# Shaping a nanobody against an Actinomycetota ATP-binding protein

The target is an ATP-binding protein from Actinomycetota.

Target sequence: MEVKIGVTDSPRELVFASAQTPAEVEKLVADALSGEPAVLSLTDEKGRRYLVQSARIAYVEIGAADSRRVGFGVVGSEATR

Starting nanobody, numbered sequentially along the chain: QVQLVESGGGLVQAGGSLRLSCTASGYDFRRLRMAWYRQAPGKERELVAAITGGGNTNYADSVKGRFTISRDNTKNTVSLQMDSLKPEDTAVYYCNALLMNSEKGRLEAFWGQGTQVTVSS

Predicted structure:
Amino acid sequence: MEVKIGVTDSPRELVFASAQTPAEVEKLVADALSGEPAVLSLTDEKGRRYLVQSARIAYVEIGAADSRRVGFGVVGSEATR
Amino acid sequence: QVQLVESGGGLVQAGGSLRLSCTASGYDFRRLRMAWYRQAPGKERELVAAITGGGNTNYADSVKGRFTISRDNTKNTVSLQMDSLKPEDTAVYYCNALLMNSEKGRLEAFWGQGTQVTVSS
Repeated sequence: MEVKIGVTDSPRELVFASAQTPAEVEKLVADALSGEPAVLSLTDEKGRRYLVQSARIAYVEIGAADSRRVGFGVVGSEATR
Repeated sequence: QVQLVESGGGLVQAGGSLRLSCTASGYDFRRLRMAWYRQAPGKERELVAAITGGGNTNYADSVKGRFTISRDNTKNTVSLQMDSLKPEDTAVYYCNALLMNSEKGRLEAFWGQGTQVTVSS
């Protein structure tokens, strides 16, 4: 299942295949927004870990197949900017 | 639906201070990551400061040491204390909330109407 993460003040989008279920990823993200973990940690299917400071998360898309970002000023499914 | 109402903007001389406030309703405030963004004319909207429900913060480099974001979970408010203001801080300041929408499998962002901050030299 594909996960995309946007980080504030960064043009780079993190994209990876997660071995976790959508519900597991959703819970980890929700916990990061509430501030319990200072860092969101997600793991891809190869065991690689992706770490994002909770306060720097801009957006997360779970299961998106084809959303690609090019440079600053382009935001996927987030509200208008 | 999250609703955000900003207040506290205005005109101030360089070196002065302002305090912005934003009240959120329509969702469990403790689960919202709150932020302030700003947009000057002709520029892209940029992050100023963010604060998670548990109090973890992030600041833009240009405002570190001068601005302080805080939240009051009992009043459902987030505030931005802006000290040592400079003319380059002139912008419309927007309150922002992020929540995890489990039904859609994505974060949803909500925005206030914006409040003008003008810093004269």

All structures and effects on binding here are computed rather than measured, so they may be mistaken.

## CDR2 and the CDR3 loop

The first design makes the substitution N56G in the binder's CDR2. The starting nanobody has no reliable placement on the target, so Asn56 has no known partners. Predicted binding is essentially unchanged, and the starting sequence remains the parent, the best design so far and the basis for the next. Glycine removes an amide side chain and frees the backbone, but the placement is still uncertain.

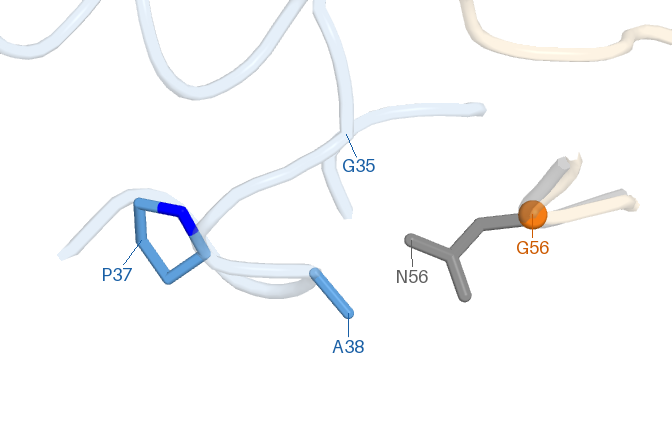
Close-up of N56G, with the old side chain in gray, the new residue in orange and target Gly35, Pro37 and Ala38 in blue. Dashes in these pictures mark polar contacts in a single prediction; some don't hold up in repeat predictions, and the text doesn't count them.

L98W puts a large aromatic ring near the start of CDR3, where the partners of Leu98 are likewise unknown. This is predicted to weaken binding, so leucine stays. The tryptophan may be too bulky for the position, though there is no dependable model of the complex to check that against.

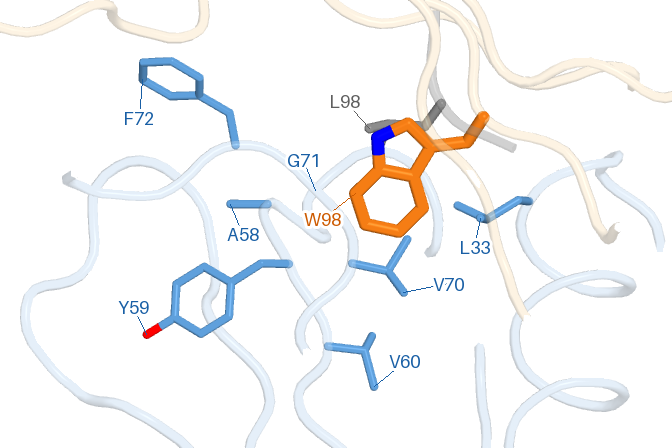
L98W, shown with target residues including Leu33, Ala58, Tyr59 and Val60.

Further along CDR3, G105A adds a methyl group to a glycine with no assignable contacts. The modelled interaction is about as strong as before, and the substitution is set aside. The binder still has no clear position, but a small side chain appears tolerable here.

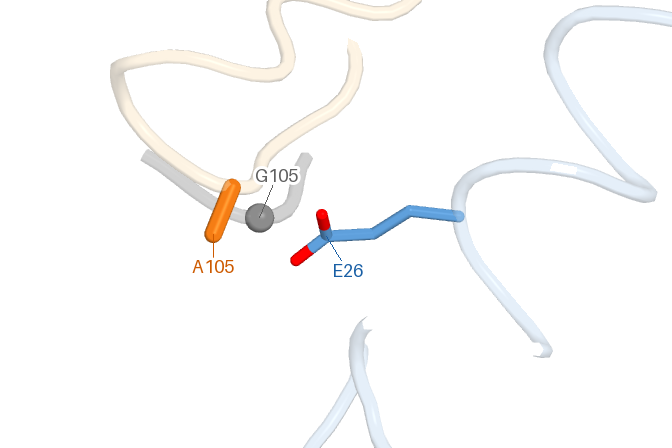
G105A, shown with target Glu26.

S102D exchanges a CDR3 hydroxyl, also without defined partners, for a negatively charged carboxylate. The design is expected to be a weaker binder and is dropped. The added charge or size may be unwelcome, but the complex is too uncertain for contacts to explain the loss.

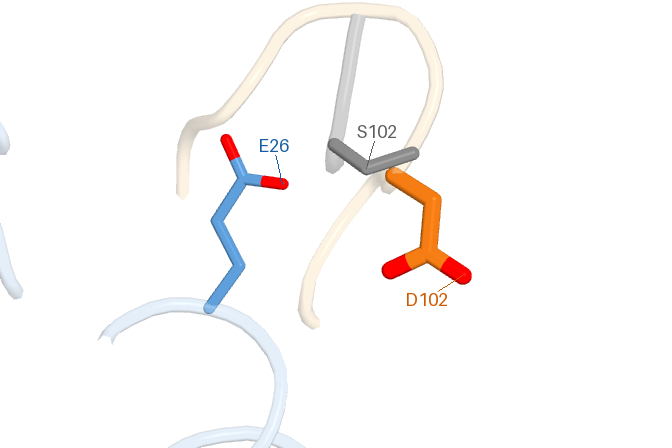
S102D, shown with target Glu26.

L99K replaces a hydrophobic CDR3 leucine, whose contacts are unresolved, with a positively charged lysine. The substitution is predicted to strengthen binding, and this design becomes the parent. The nanobody now takes up a definable position, yet Lys99 makes no consistent contact with the target. The benefit may be indirect, perhaps through the shape of the loop or a better match to a solvent-facing position.

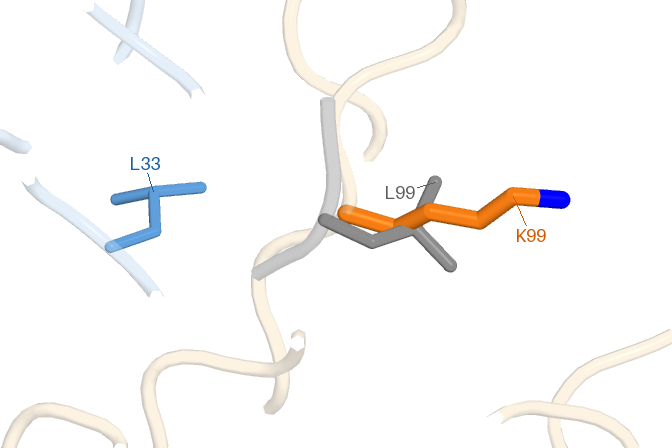
L99K, shown with target Leu33.

## CDR1 and CDR3 beside the target's helix and strand

In CDR1, R31Y changes an arginine that only grazes Leu33 in a target helix. The modelled interaction gets weaker, and the parent is kept. Tyr31 rests against target Ser34, while the binder's Arg33 loses its packing against target Leu33. In this parent, the new contact seems to come at the expense of a more useful one nearby.

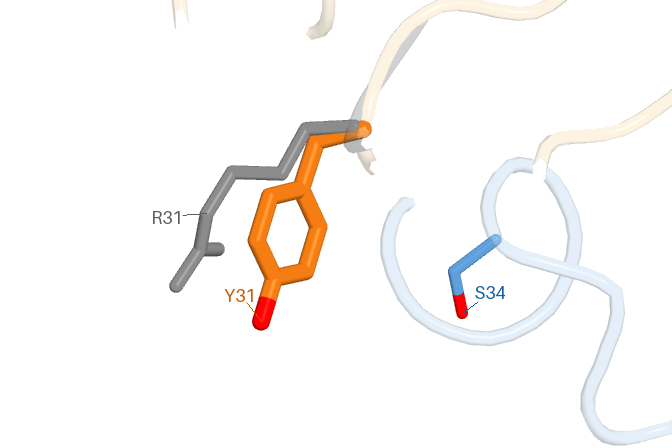
R31Y beside target Ser34, with the old binder superimposed on the new pose.

L98F returns to CDR3, where Leu98 now lies against Ala58 in a target strand. A weaker binder is expected, so leucine is retained. With phenylalanine, the nanobody can no longer be placed reliably. Both aromatic replacements have fared worse, suggesting that this spot suits a branched aliphatic side chain better than a broad, rigid ring.

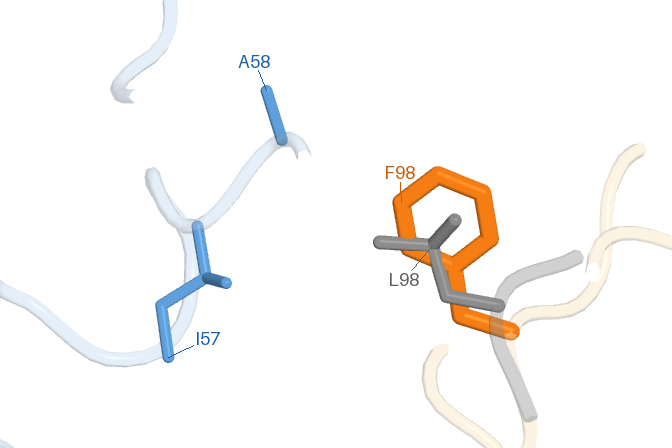
L98F, shown with target Ile57 and Ala58.

S102L puts a hydrophobic side chain in place of the CDR3 serine that lightly brushes target Glu26. Binding is predicted to weaken, and the design is discarded. It has no trustworthy placement from which to read contacts. Since aspartate also did worse, a small neutral hydroxyl may be the better neighbor for Glu26: aspartate could repel the carboxylate, and leucine's side chain cannot hydrogen-bond to it.

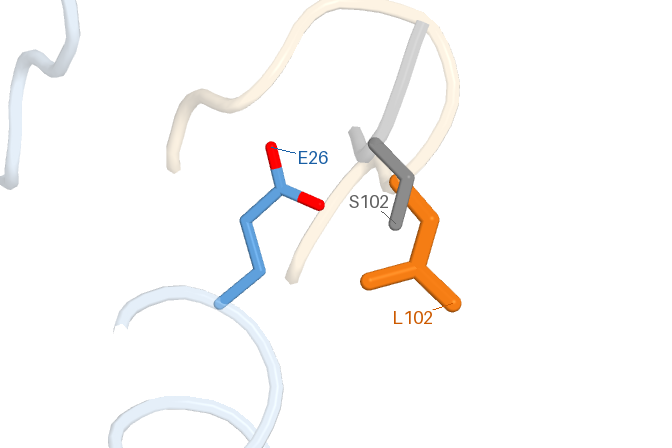
S102L, shown with target Glu26.

R33L alters the binder's Arg33 in CDR1, which packs against the target's Leu33 and hydrogen-bonds to the backbone of target Ile57. The modelled interaction gets much stronger, and R33L joins L99K in the parent. The new leucine gives up the hydrogen bond but nestles against both target Leu33 and Ile57, while binder Thr52 gains contact with target Gly35. A compact nonpolar side chain probably suits these hydrophobic partners better than arginine does. Burying a charge means stripping away its water, a cost that a hydrogen bond may not repay.

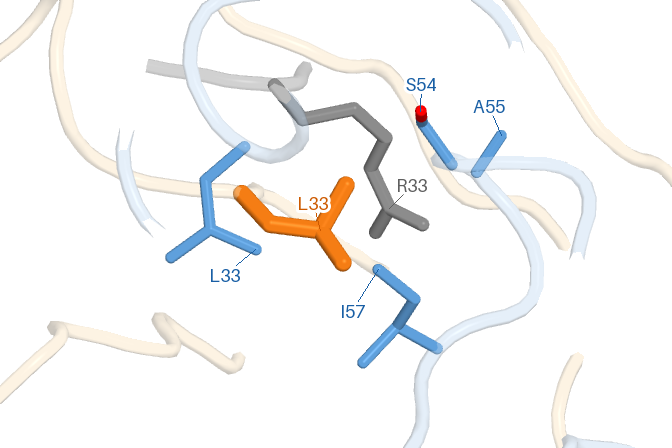
The binder's R33L, shown with target Leu33, Ser54, Ala55 and Ile57.

## CDR3 along the target strand

G105S adds a small polar side chain to Gly105, whose backbone hydrogen-bonds to that of target Ile62. Predicted binding hardly moves, so the parent stands. Ser105 preserves the backbone bond, packs against Ile62 and hydrogen-bonds to target Glu26, and binder Leu107 picks up target Val29. Extra contacts need not bring a net gain, perhaps because polar groups are already well served by water. Like alanine earlier, serine is merely tolerated.

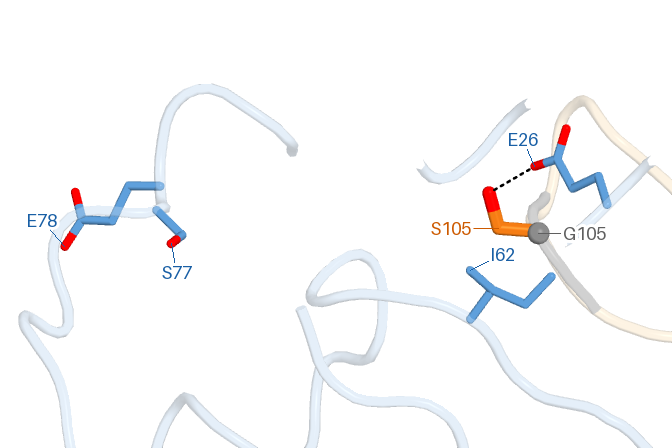
G105S, shown with target Glu26, Ile62, Ser77 and Glu78.

Next door, R106Y replaces an arginine that lies against target Glu61. This design is expected to be a weaker binder and is not carried forward. Tyr106 makes only glancing contact with target Val60 and Glu61. The flexible, positively charged arginine is probably a better companion for the acidic glutamate than a stiff, neutral ring.

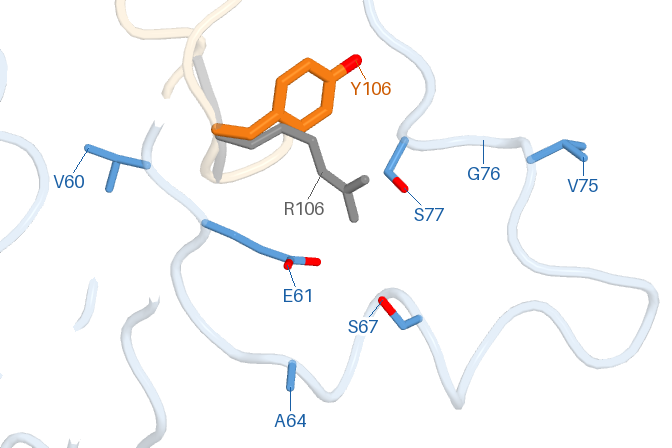
R106Y, shown with target residues including Val60, Glu61 and Ala64.

L107M changes a leucine that packs against target Leu33, Tyr59 and Val60 and shares a backbone hydrogen bond with Val60. The substitution is predicted to weaken binding greatly, and Leu107 stays. Methionine keeps those contacts and even reaches target Ile57, but the surrounding interface shifts. Binder Met100 moves from target Ala30 to Ile62, and binder Thr52 loses target Gly35. Meanwhile, binder Asn56 gains a hydrogen bond to the Gly35 backbone, and binder Ser102 settles against target Glu26. Leucine's branched shape may seat the whole nanobody in a way that the more flexible methionine cannot, although both are hydrophobic.

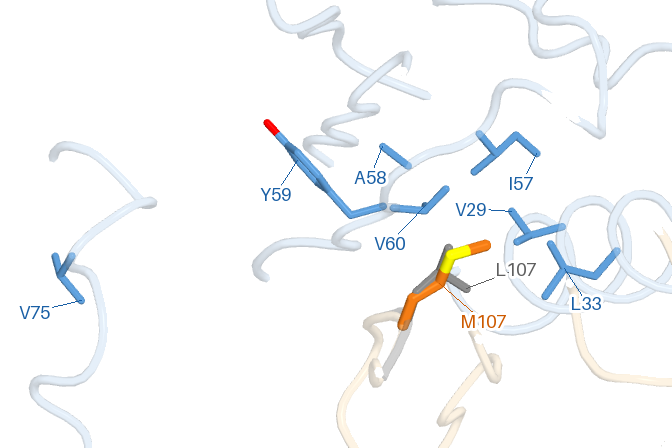
L107M, shown with target residues including Leu33, Ile57, Tyr59 and Val60.

## The flanks of CDR2 and CDR3

At the start of CDR2, A50Q lengthens an alanine that just reaches target Ala55. The modelled interaction stays about the same, and the parent keeps alanine. Gln50 packs against target Thr8 and Ala55 and forms hydrogen bonds to Thr8 and the backbone of target Ile57. The cost of immobilizing and desolvating a long polar side chain may cancel what these contacts offer.

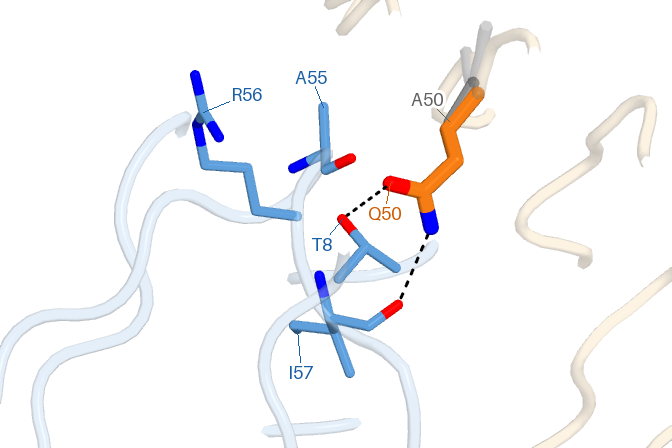
A50Q, shown with target Thr8, Ala55, Arg56 and Ile57.

A109E introduces a negative charge late in CDR3, where Ala109 has no lasting contact with the target. No appreciable change in binding is predicted, and the substitution is left out. Glu109 finds no regular partner either, which suggests that the position lies outside the working interface.

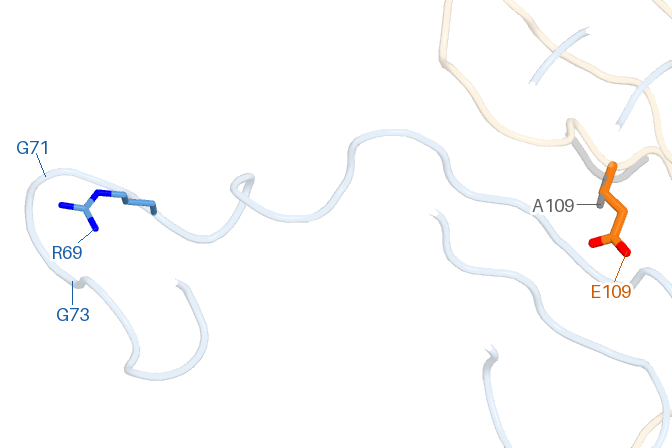
A109E, shown with target Arg69, Gly71 and Gly73.

## CDR1 and CDR2 at the end of the target helix

R31Y comes up again, now in a parent with leucine at binder position 33. Here Arg31 only skims target Leu33 and Ser34. The design is expected to be a stronger binder and becomes the parent. Tyr31 packs against target Ala30 as well as Ser34, small residues a helical turn apart that could offer a shelf for a flat ring. The same substitution was unfavorable alongside Arg33, and the two parents differ only by R33L. That leucine probably lets CDR1 sit where the tyrosine can add packing without disturbing its neighbors.

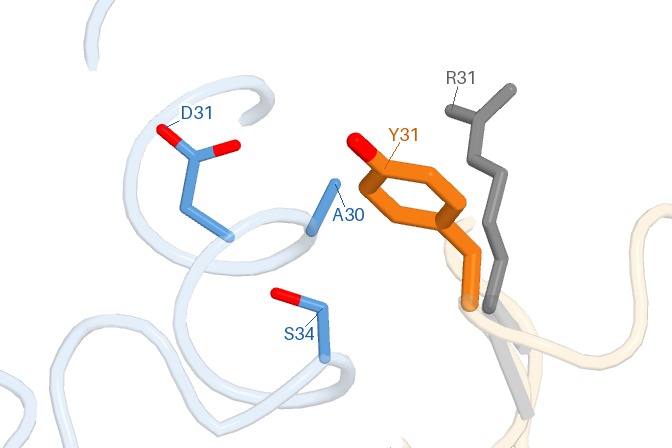
R31Y, shown with target Ala30, Asp31 and Ser34.

L32S puts a small polar residue between the binder's Tyr31 and Leu33, replacing a leucine in only marginal contact with target Leu33. The modelled interaction gets much weaker, so Leu32 is kept. Serine retains the same faint contact, but binder Tyr31 and Met100 both lose target Ala30, and binder Thr52 loses target Gly35. Losses across all three CDRs suggest that Leu32 supports the loops from within the nanobody.

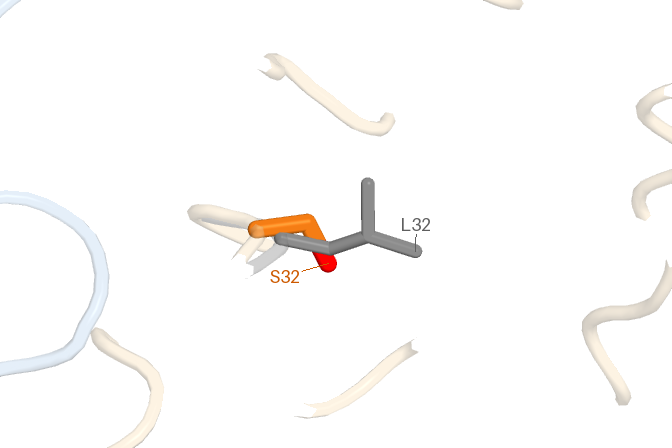
L32S, with the old binder superimposed on the new pose and no target residue near enough to draw.

In CDR2, G53L adds a bulky side chain to a glycine whose backbone hydrogen-bonds to that of target Leu33. A far weaker binder is expected, and the parent is unchanged. The variant has no dependable position on the target. Backbone pairing requires a close approach, so leucine probably either collides with the helix or disfavors a loop conformation that glycine allows.

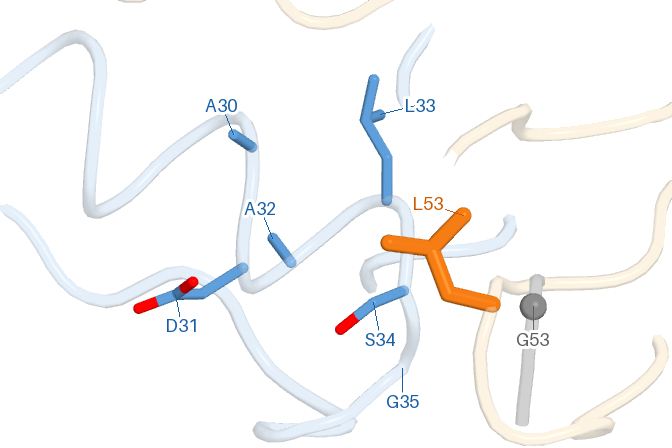
The G53L variant superimposed on the parent's pose, with target residues Ala30 through Gly35.

## The interface as a whole

The best design carries L99K, R33L and R31Y, and is predicted to bind far more strongly than the starting nanobody, with a confidently modelled interface.

Final sequence: QVQLVESGGGLVQAGGSLRLSCTASGYDFRYLLMAWYRQAPGKERELVAAITGGGNTNYADSVKGRFTISRDNTKNTVSLQMDSLKPEDTAVYYCNALKMNSEKGRLEAFWGQGTQVTVSS

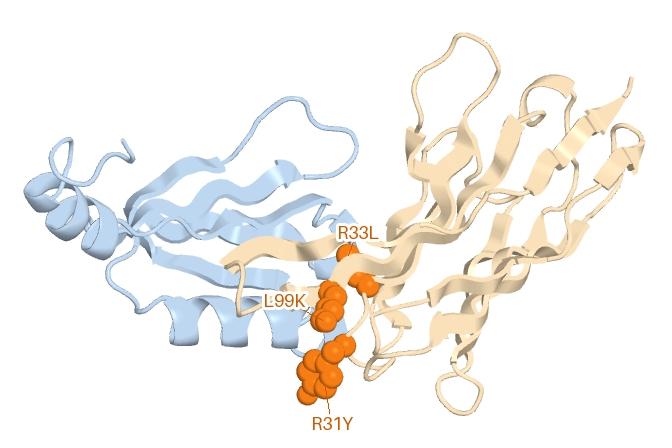
The final complex, with the target in pale blue, the binder in pale orange and the side chains that differ from the start as orange spheres.

The predictions favor a binder that covers the nonpolar surface around target Val29, Ala30, Leu33 and Ile57 and pairs with the backbone on either side. In CDR1, that means leucine at position 33 and, with it in place, tyrosine at 31 against target Ala30 and Ser34. In CDR2, Gly53 and Gly54 hydrogen-bond to the backbone of target Leu33 and Ser34. Binder Thr52, Asn56, Asn58 and framework Leu47 extend the contact over target Gly35, Ala38, Ser54 to Arg56, and Thr8.

In CDR3, the models prefer branched aliphatic side chains at Leu98 and Leu107 against the target strand, with positions 105 and 107 bonding to the backbone of target Ile62 and Val60. Binder Met100 lies on the helix, the small polar Ser102 hydrogen-bonds to target Glu26, and arginine is preferred to tyrosine at 106. The binder's Leu32 and Lys99 are also favored, despite little or no direct contact.

The changes to avoid, by these predictions, are aromatic rings at binder positions 98 and 106, aspartate or leucine at 102, methionine at 107, a return to arginine at 33, a small polar residue at 32 and bulk at 53. Added polar groups at 50, 105 and 109 are tolerated but bring no predicted gain.